# Minibinder design against THEM4

The target is acyl-coenzyme A thioesterase THEM4.

Target sequence: MENPFGFQVKPEIKNGGEFVYIECTPAEHLQGWANILHGGILSTLLDEAITYVGISTFNQPAVTAQLEVRFRNPAPTCVKLHVCAERIKVSKRLVEAKAAVTLGDGTLIATGTGKVMPVSESFAPKSP

Starting binder sequence: SAEEDLAALVARQWAFLYEQNPTPGLREKYRRATLRVIRLARESGNRRLAREFEADYRRVFENQ

Predicted complex (target, then binder):
Amino acid sequence: MENPFGFQVKPEIKNGGEFVYIECTPAEHLQGWANILHGGILSTLLDEAITYVGISTFNQPAVTAQLEVRFRNPAPTCVKLHVCAERIKVSKRLVEAKAAVTLGDGTLIATGTGKVMPVSESFAPKSP
Amino acid sequence: SAEEDLAALVARQWAFLYEQNPTPGLREKYRRATLRVIRLARESGNRRLAREFEADYRRVFENQ
Repeated sequence: MENPFGFQVKPEIKNGGEFVYIECTPAEHLQGWANILHGGILSTLLDEAITYVGISTFNQPAVTAQLEVRFRNPAPTCVKLHVCAERIKVSKRLVEAKAAVTLGDGTLIATGTGKVMPVSESFAPKSP
Repeated sequence: SAEEDLAALVARQWAFLYEQNPTPGLREKYRRATLRVIRLARESGNRRLAREFEADYRRVFENQ
């Protein structure tokens, strides 16, 4: 799954989706205001990590059906971000996960929770 | 509570990174994050979480 706005790092996946880690350095053009990273980018990062929890858990294509985001602190563009997600609950057709975005110094930038569901083959995204 | 659970997630992130690349900087981030979980868990009465991270602290930082 690629996006056109420049963070193209492979997630690291532990224990079949129990934990997912992504790091990236968003480019300057992804700012929303005065070199502050766009809130939509933060939401996308949380969504990516949470979705990978579900994809890895179901071992098939999956989508985030619900995402809740809380913006905690502004983040500058062009700074490495650490994104992690952890599986909370697994049921037959639903995985719940939580995620966080932090700076290298530990500053909490954004957090999220989400619900991920498997998709049928006819609605599966083209190439991850 | 949600606060200590988020702190635990962040601590597990630093543990993950430290285990892959054991540098002094990552070790310090892991140590600080672990202590934060312990403090928050004790303050909220979450004894199970506090004991979990107290054991991690002894294993990683006191038995080197």

All structures and binding effects described here are computed predictions, not measurements.

## 1. D5Y/Q13L/F16I

D5Y/Q13L/F16I is predicted to bind far worse than the starting sequence, which remains the working design. All three positions lie on the binder's first helix. D5 only grazes target K98, but Q13 rests against target Y21 and C84 and hydrogen bonds to T102, while binder F16 covers target E12, F19 and Y21. The mutant cannot be placed reliably on the target. Losing both a hydrogen-bonding amide and an aromatic ring is a plausible cause.

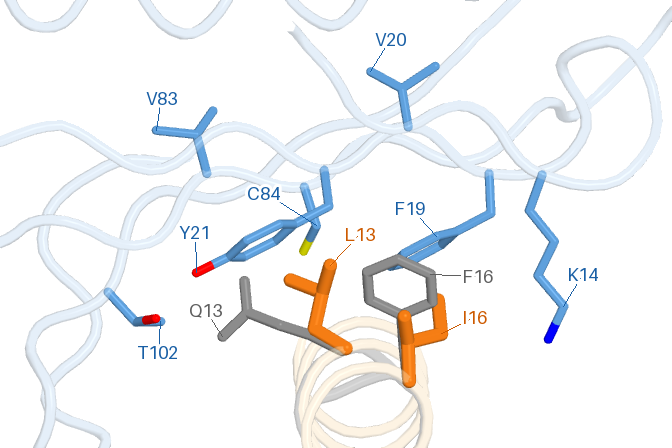
Q13L/F16I overlaid on the earlier pose near target F19, Y21, C84 and T102, with old side chains gray, new ones orange and target residues blue. Throughout, dashed lines are the polar contacts of just the one model drawn; the text goes by what most predictions agree on, which may be fewer bonds.

## 2. Q13Y/R36G

Q13Y/R36G is predicted to impair binding severely and is not kept. Tyrosine puts a large ring where binder Q13 reaches target T102. R36, on the binder's second helix, has no lasting contact with the target, but glycine tends to destabilize helices. With no dependable bound structure, a loosened helix cannot be distinguished from a poor fit of tyrosine among these particular binder neighbors.

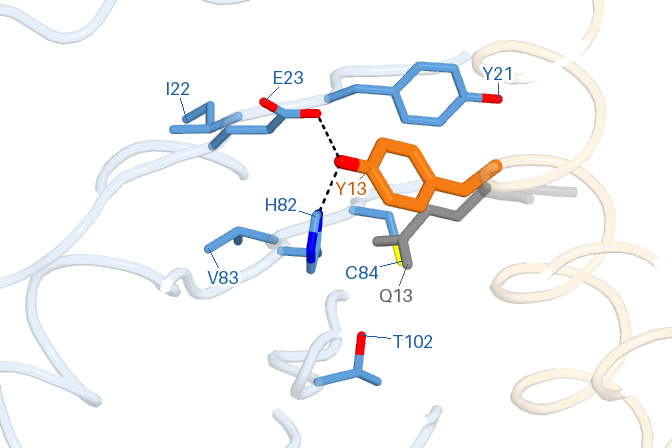
Q13Y beside target Y21, E23, H82, C84 and T102.

## 3. L9V/V10I

L9V/V10I brings a large predicted loss, so the working design stands. Binder L9 reaches from the first helix onto the target's strands, contacting F19, C84, A85, E86, K98 and A99, and binder V10 lies against target T102. Although both replacements are hydrophobic, the mutant finds no convincing binding position. Valine is shorter than leucine and branches next to the backbone, so it may fail to fill the site at position 9. The added bulk at position 10 could also contribute.

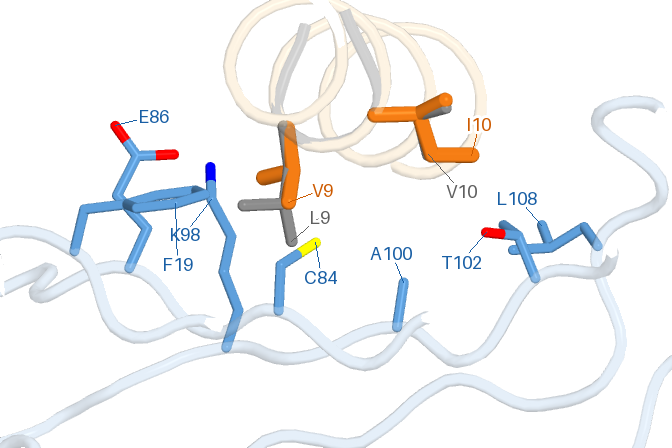
L9V/V10I overlaid on the earlier pose among target F19, C84, E86, K98 and T102.

## 4. F16Y/K29P

F16Y/K29P is predicted to improve binding and becomes the working design. Binder Y16 keeps the ring's contacts with target E12, F19 and Y21 and adds a hydrogen bond to E12. On the second helix, K29 only brushes target G104, and P29 makes similarly faint contact along the G104, D105 and G106 loop.

Elsewhere, binder E3 gains a salt bridge to target R72, binder W14 reaches target G106, and binder R32 hydrogen bonds to the backbone of target D105. The gain may reflect better overall seating, and neither replacement can be credited alone.

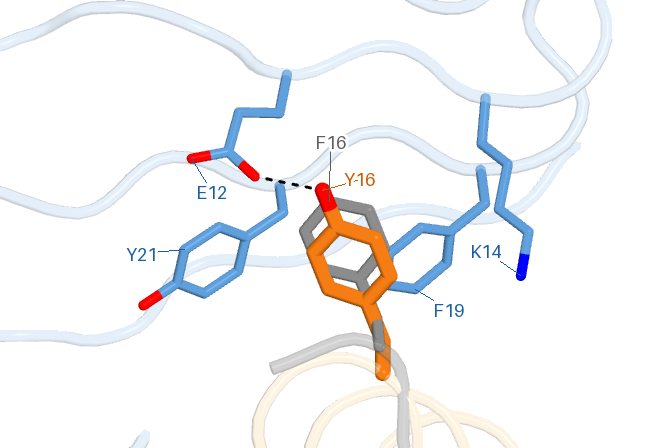
F16Y beside target E12, K14, F19 and Y21.

## 5. E3I/L9F/Q13E

E3I/L9F/Q13E is predicted to be highly damaging and is dropped. No reliable complex emerges, so any explanation rests on the old contacts. Isoleucine cannot form binder E3's salt bridge with target R72, and a rigid phenylalanine may crowd the site that L9 fills. Glutamate at position 13 would bury a charge against target F19, Y21 and C84, which is likely to be costly.

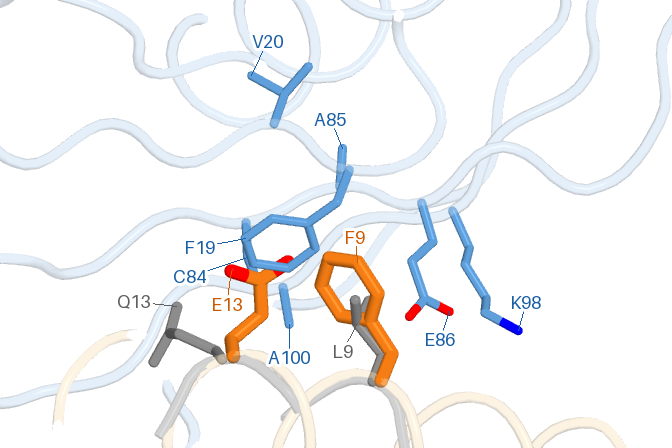
L9F/Q13E overlaid on the earlier pose near target F19, C84, E86 and K98.

## 6. L6N/R12F

L6N/R12F is predicted to bind much worse, leaving the working design unchanged. On the first helix, L6 sits against target T111 and R12 forms a salt bridge with target E86. The mutant, whose placement is uncertain, makes the first side chain polar and strips the charge from the second. Either change could account for the loss.

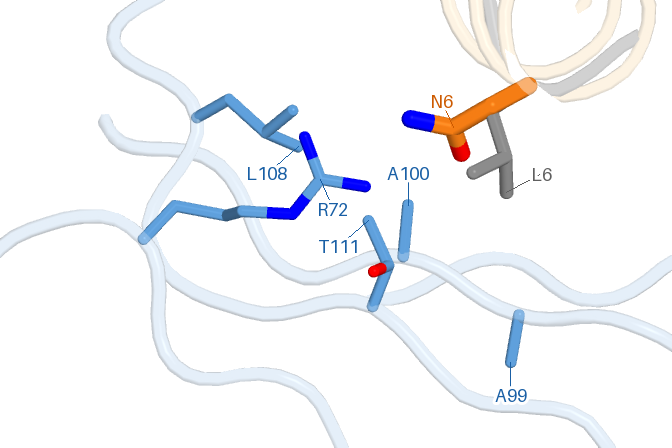
L6N overlaid on the earlier pose near target R72, A100, L108 and T111.

## 7. E3D/Y16A/L17I

For E3D/Y16A/L17I the prediction is a large loss, and the mutant is set aside. Alanine removes the binder ring that covers target E12, F19 and Y21. Aspartate shortens the reach of position 3 toward target R72, and isoleucine reshapes position 17, which also leans on target Y21. The missing ring is the most drastic change and a likely cause, but there is no trustworthy bound structure to confirm this.

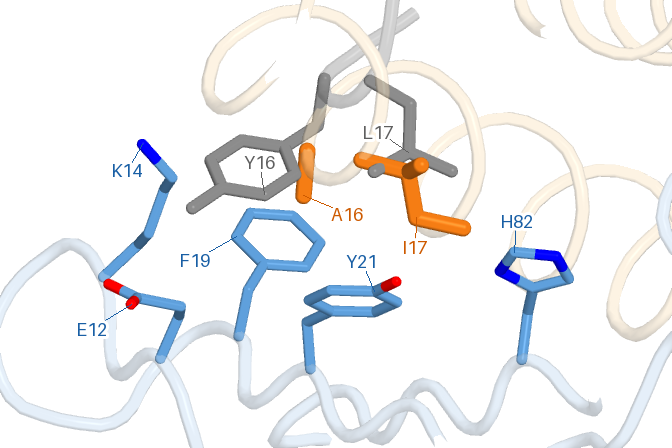
Y16A/L17I beside target E12, K14, F19, Y21 and H82.

## 8. L9M/Q13Y/S44A

L9M/Q13Y/S44A is predicted to bind better, and all three replacements enter the working design. Flexible, unbranched M9 retains most of leucine's contacts, giving up target F19 and reaching A100. Binder Y13 stays against target Y21 and C84, leaves F19 and T102, and now both lies against and hydrogen bonds to H82. Position 44, on the second helix, has no persistent target contact as either serine or alanine.

Binder L6 gains contact with target K98, binder P29 settles onto target D105, and binder R12 comes near the like charge of K98. Meanwhile binder V10, Y16 and L17 lose their contacts with target T102, F19 and Y21, respectively.

Q13Y also appears in mutant 2, with the opposite outcome. Tyrosine may need M9 or the replacements from mutant 4 in order to fit, or R36G may be responsible for that earlier loss.

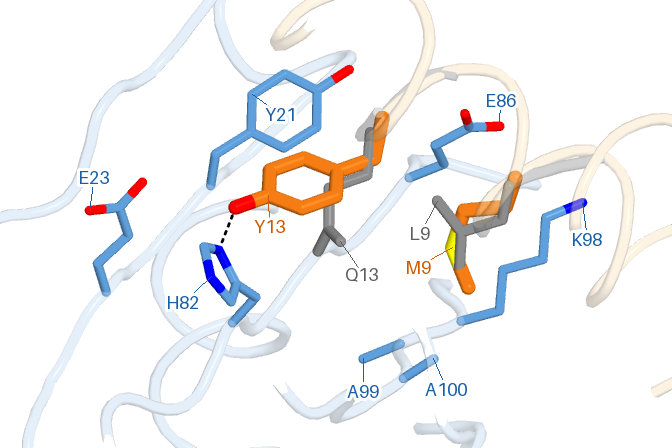
L9M/Q13Y among target Y21, H82, E86, K98, A99 and A100.

## 9. D5E/M9R/Y13N

D5E/M9R/Y13N is predicted to impair binding greatly and is not carried forward. Binder position 5 only skims target K98, so the other replacements are the likelier causes. Arginine brings a bulky charged group to the site that methionine fills around target C84, A99 and A100. Asparagine probably cannot match tyrosine's coverage of target Y21 and H82. The mutant has no well-defined binding position.

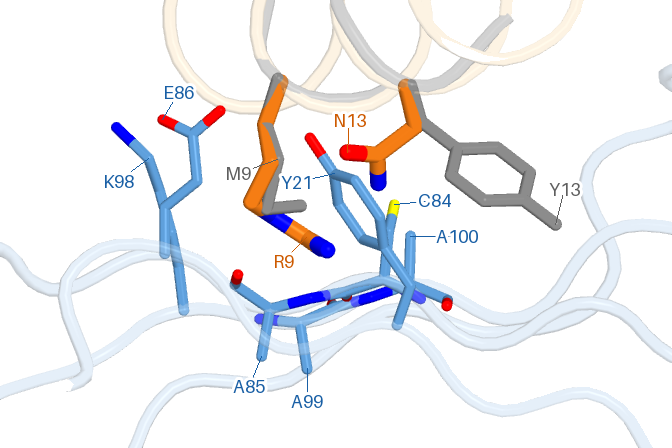
M9R/Y13N overlaid on the earlier pose near target Y21, C84, E86, K98 and A100.

## 10. Y16F/P29V

Y16F/P29V is predicted to be tolerated, with essentially no change in binding, and the working design keeps Y16 and P29. F16 contacts target E12, K14 and Y21 as tyrosine does, without the hydrogen bond to E12. Binder V29 takes over proline's contact with target D105. Binder E3 loses a salt bridge to target R70, while binder R36 is no longer near the like charge of target R72, and these changes may offset each other. Neither the hydroxyl nor the proline introduced in mutant 4 appears essential in this background.

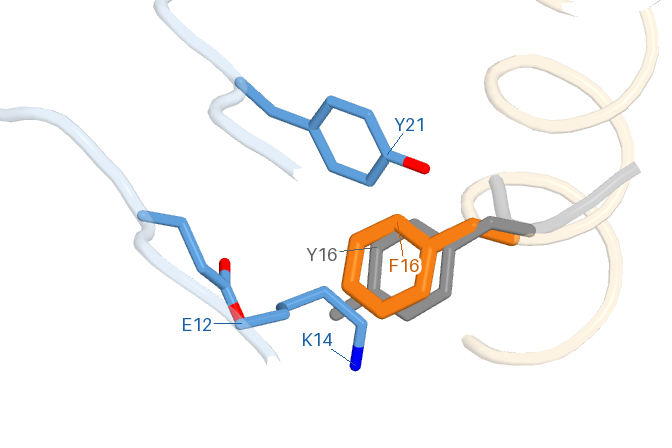
Y16F beside target E12, K14 and Y21.

## 11. L6Y/M9K

L6Y/M9K gives a steep predicted loss and is discarded. Binder L6 lies against target K98 and T111, where tyrosine may be too large. Lysine resembles methionine in shape but is charged, and burying it at position 9 could be costly even with target E86 nearby. As with arginine in mutant 9, no credible complex forms, although neither mutant isolates the effect of the charge.

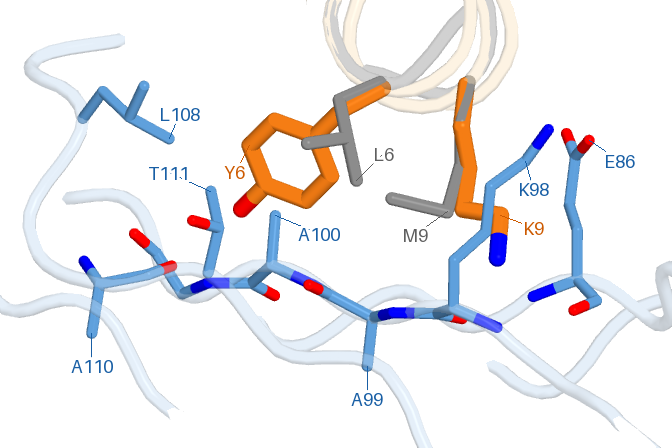
L6Y/M9K overlaid on the earlier pose near target E86, K98, A100 and T111.

## 12. R12I/Y16I/R36E

R12I/Y16I/R36E is predicted to bind far worse and is not adopted. Binder I12 loses arginine's salt bridge with target E86 and makes no stable contact in its place. Binder I16 touches only target Y21, giving up E12 and K14.

On the second helix, E36 removes the like-charge pairing with target R72, and binder R32 gains a salt bridge to target D105. These apparently do not make up for the lost salt bridge and ring on the first helix.

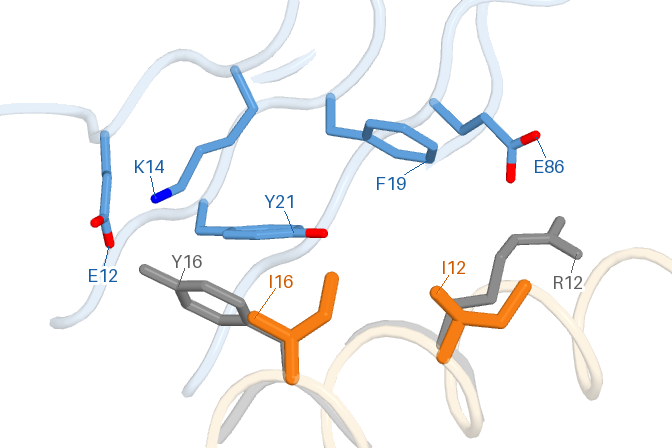
R12I/Y16I beside target E12, K14, F19, Y21 and E86.

## 13. Y16W/R36M

Y16W/R36M is predicted to leave binding about the same, so the working design stays. Binder W16 spans target E12, K14 and Y21 without tyrosine's hydrogen bond. Together with mutant 10, this suggests that the position mainly needs a broad aromatic face. Binder M36 makes no sustained target contact, and removing the positive charge near target R72 brings no evident benefit in this pairing.

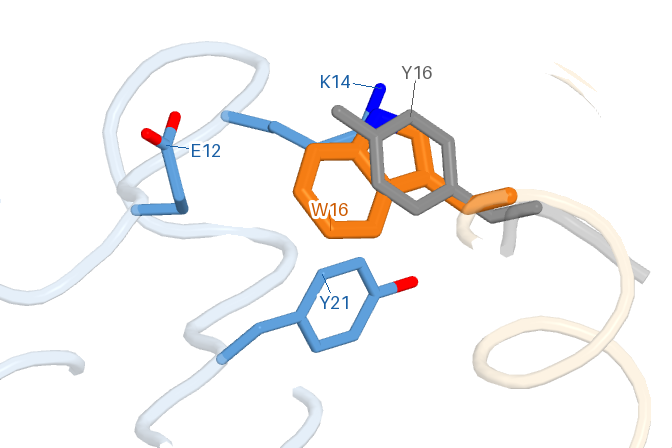
Y16W beside target E12, K14 and Y21.

## 14. S1H/R12S/Y13M

S1H/R12S/Y13M is predicted to be very damaging and is left behind. Serine abolishes binder R12's salt bridge with target E86. Binder M13 contacts target F19, Y21, H82 and C84 but lacks the hydrogen bond to H82, and binder P29 loses its contact with target D105.

New contacts do form, from H1 at the binder's N terminus to target I88 and T113, and from binder L17 to target Y21. This extra packing seems a poor substitute for the polar interactions. As in mutant 12, the loss coincides with removal of the E86 salt bridge.

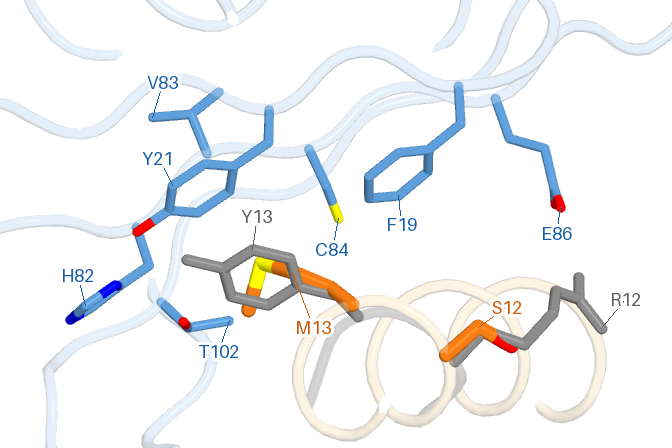
R12S/Y13M among target F19, Y21, H82, C84 and E86.

## 15. Y13V/W14N/R36W

With Y13V/W14N/R36W, binding is predicted to be far worse, and the working design is retained. Binder Y13 and W14 both contact target H82, and W14 extends to the target loop at G104 and G106. Much smaller side chains probably leave this patch uncovered. The mutant has no reliable placement, so the effect of tryptophan at binder position 36 is unclear.

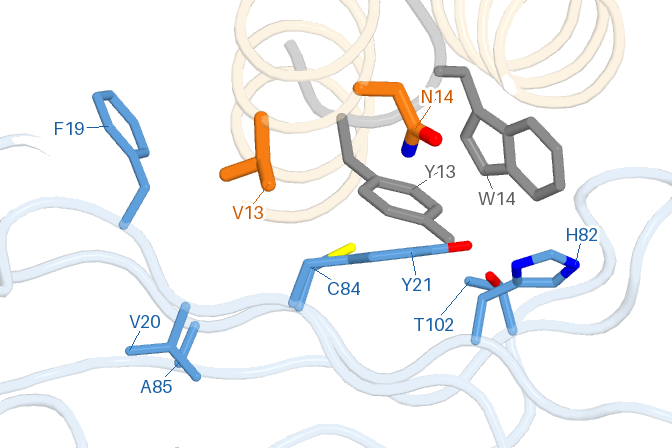
Y13V/W14N beside target F19, Y21, H82, C84 and T102.

## 16. S1D/Y16L/P29R

S1D/Y16L/P29R is predicted to impair binding sharply and is not kept. Binder S1 has no lasting target contact to lose. Leucine at position 16 lacks the flat ring that spans target E12, K14 and Y21, echoing the losses in mutants with alanine or isoleucine there. Arginine at position 29 could in principle pair with target D105, but may be too bulky where proline and valine fit. The bound structure is too uncertain to separate these effects.

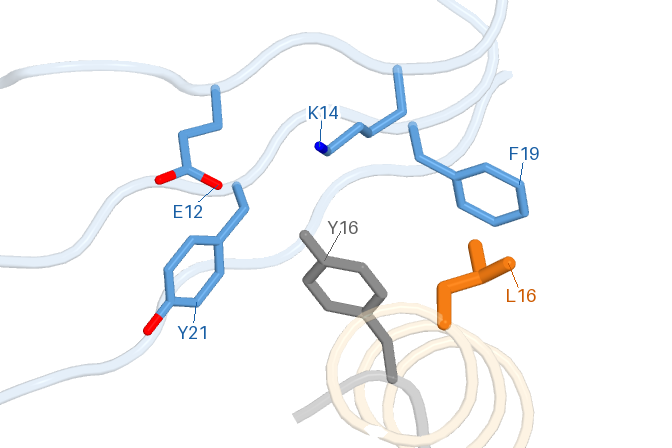
Y16L beside target E12, K14, F19 and Y21.

## Final design

The best design is mutant 8, which carries L9M/Q13Y/F16Y/K29P/S44A relative to the starting sequence. It is predicted to bind far better than the start, and its interface is modelled with confidence.

Final binder sequence: SAEEDLAAMVARYWAYLYEQNPTPGLREPYRRATLRVIRLAREAGNRRLAREFEADYRRVFENQ

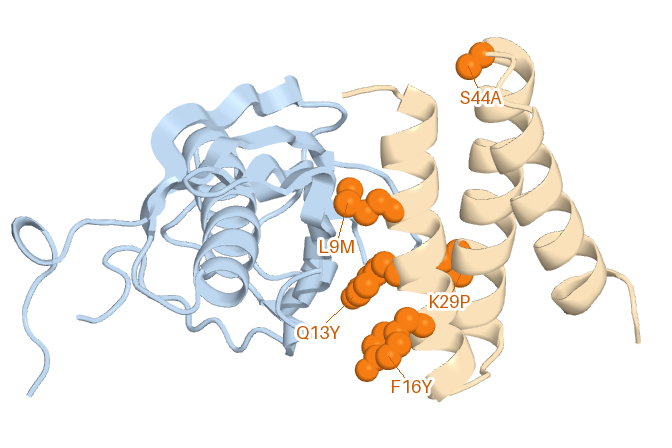
The whole final complex, with the target pale blue, the binder pale orange and side chains that differ from the start as orange spheres.

## What THEM4 wants from a binder

The predictions favor a helix laid across the target's strands, with binder positions 9, 13 and 16 at the center of the interface. Because every mutant combines replacements, preferences at single positions are inferences.

Position 9 favors methionine or leucine against target C84, A85, E86, K98 and A99. Position 13 does best as tyrosine, in the company of M9, hydrogen bonding to target H82. Position 16 favors an aromatic ring over target E12, K14 and Y21, with phenylalanine, tyrosine and tryptophan faring similarly.

Around this center, the favored designs keep binder L6 against target T111, binder W14 against target H82 and the G104 loop, and binder R12 paired with target E86. Binder E3 adds salt bridges to target R70 and R72, though the one to R70 appears dispensable. On the second helix, a compact proline or valine at 29 and arginine at 32 meet target D105, while position 36 accepts methionine.

The predictions argue against charged, beta-branched or aromatic side chains at 9, and against nonaromatic ones at 16. They also disfavor aliphatic, acidic or short polar residues at 13, and mutants that give up L6, R12 or W14.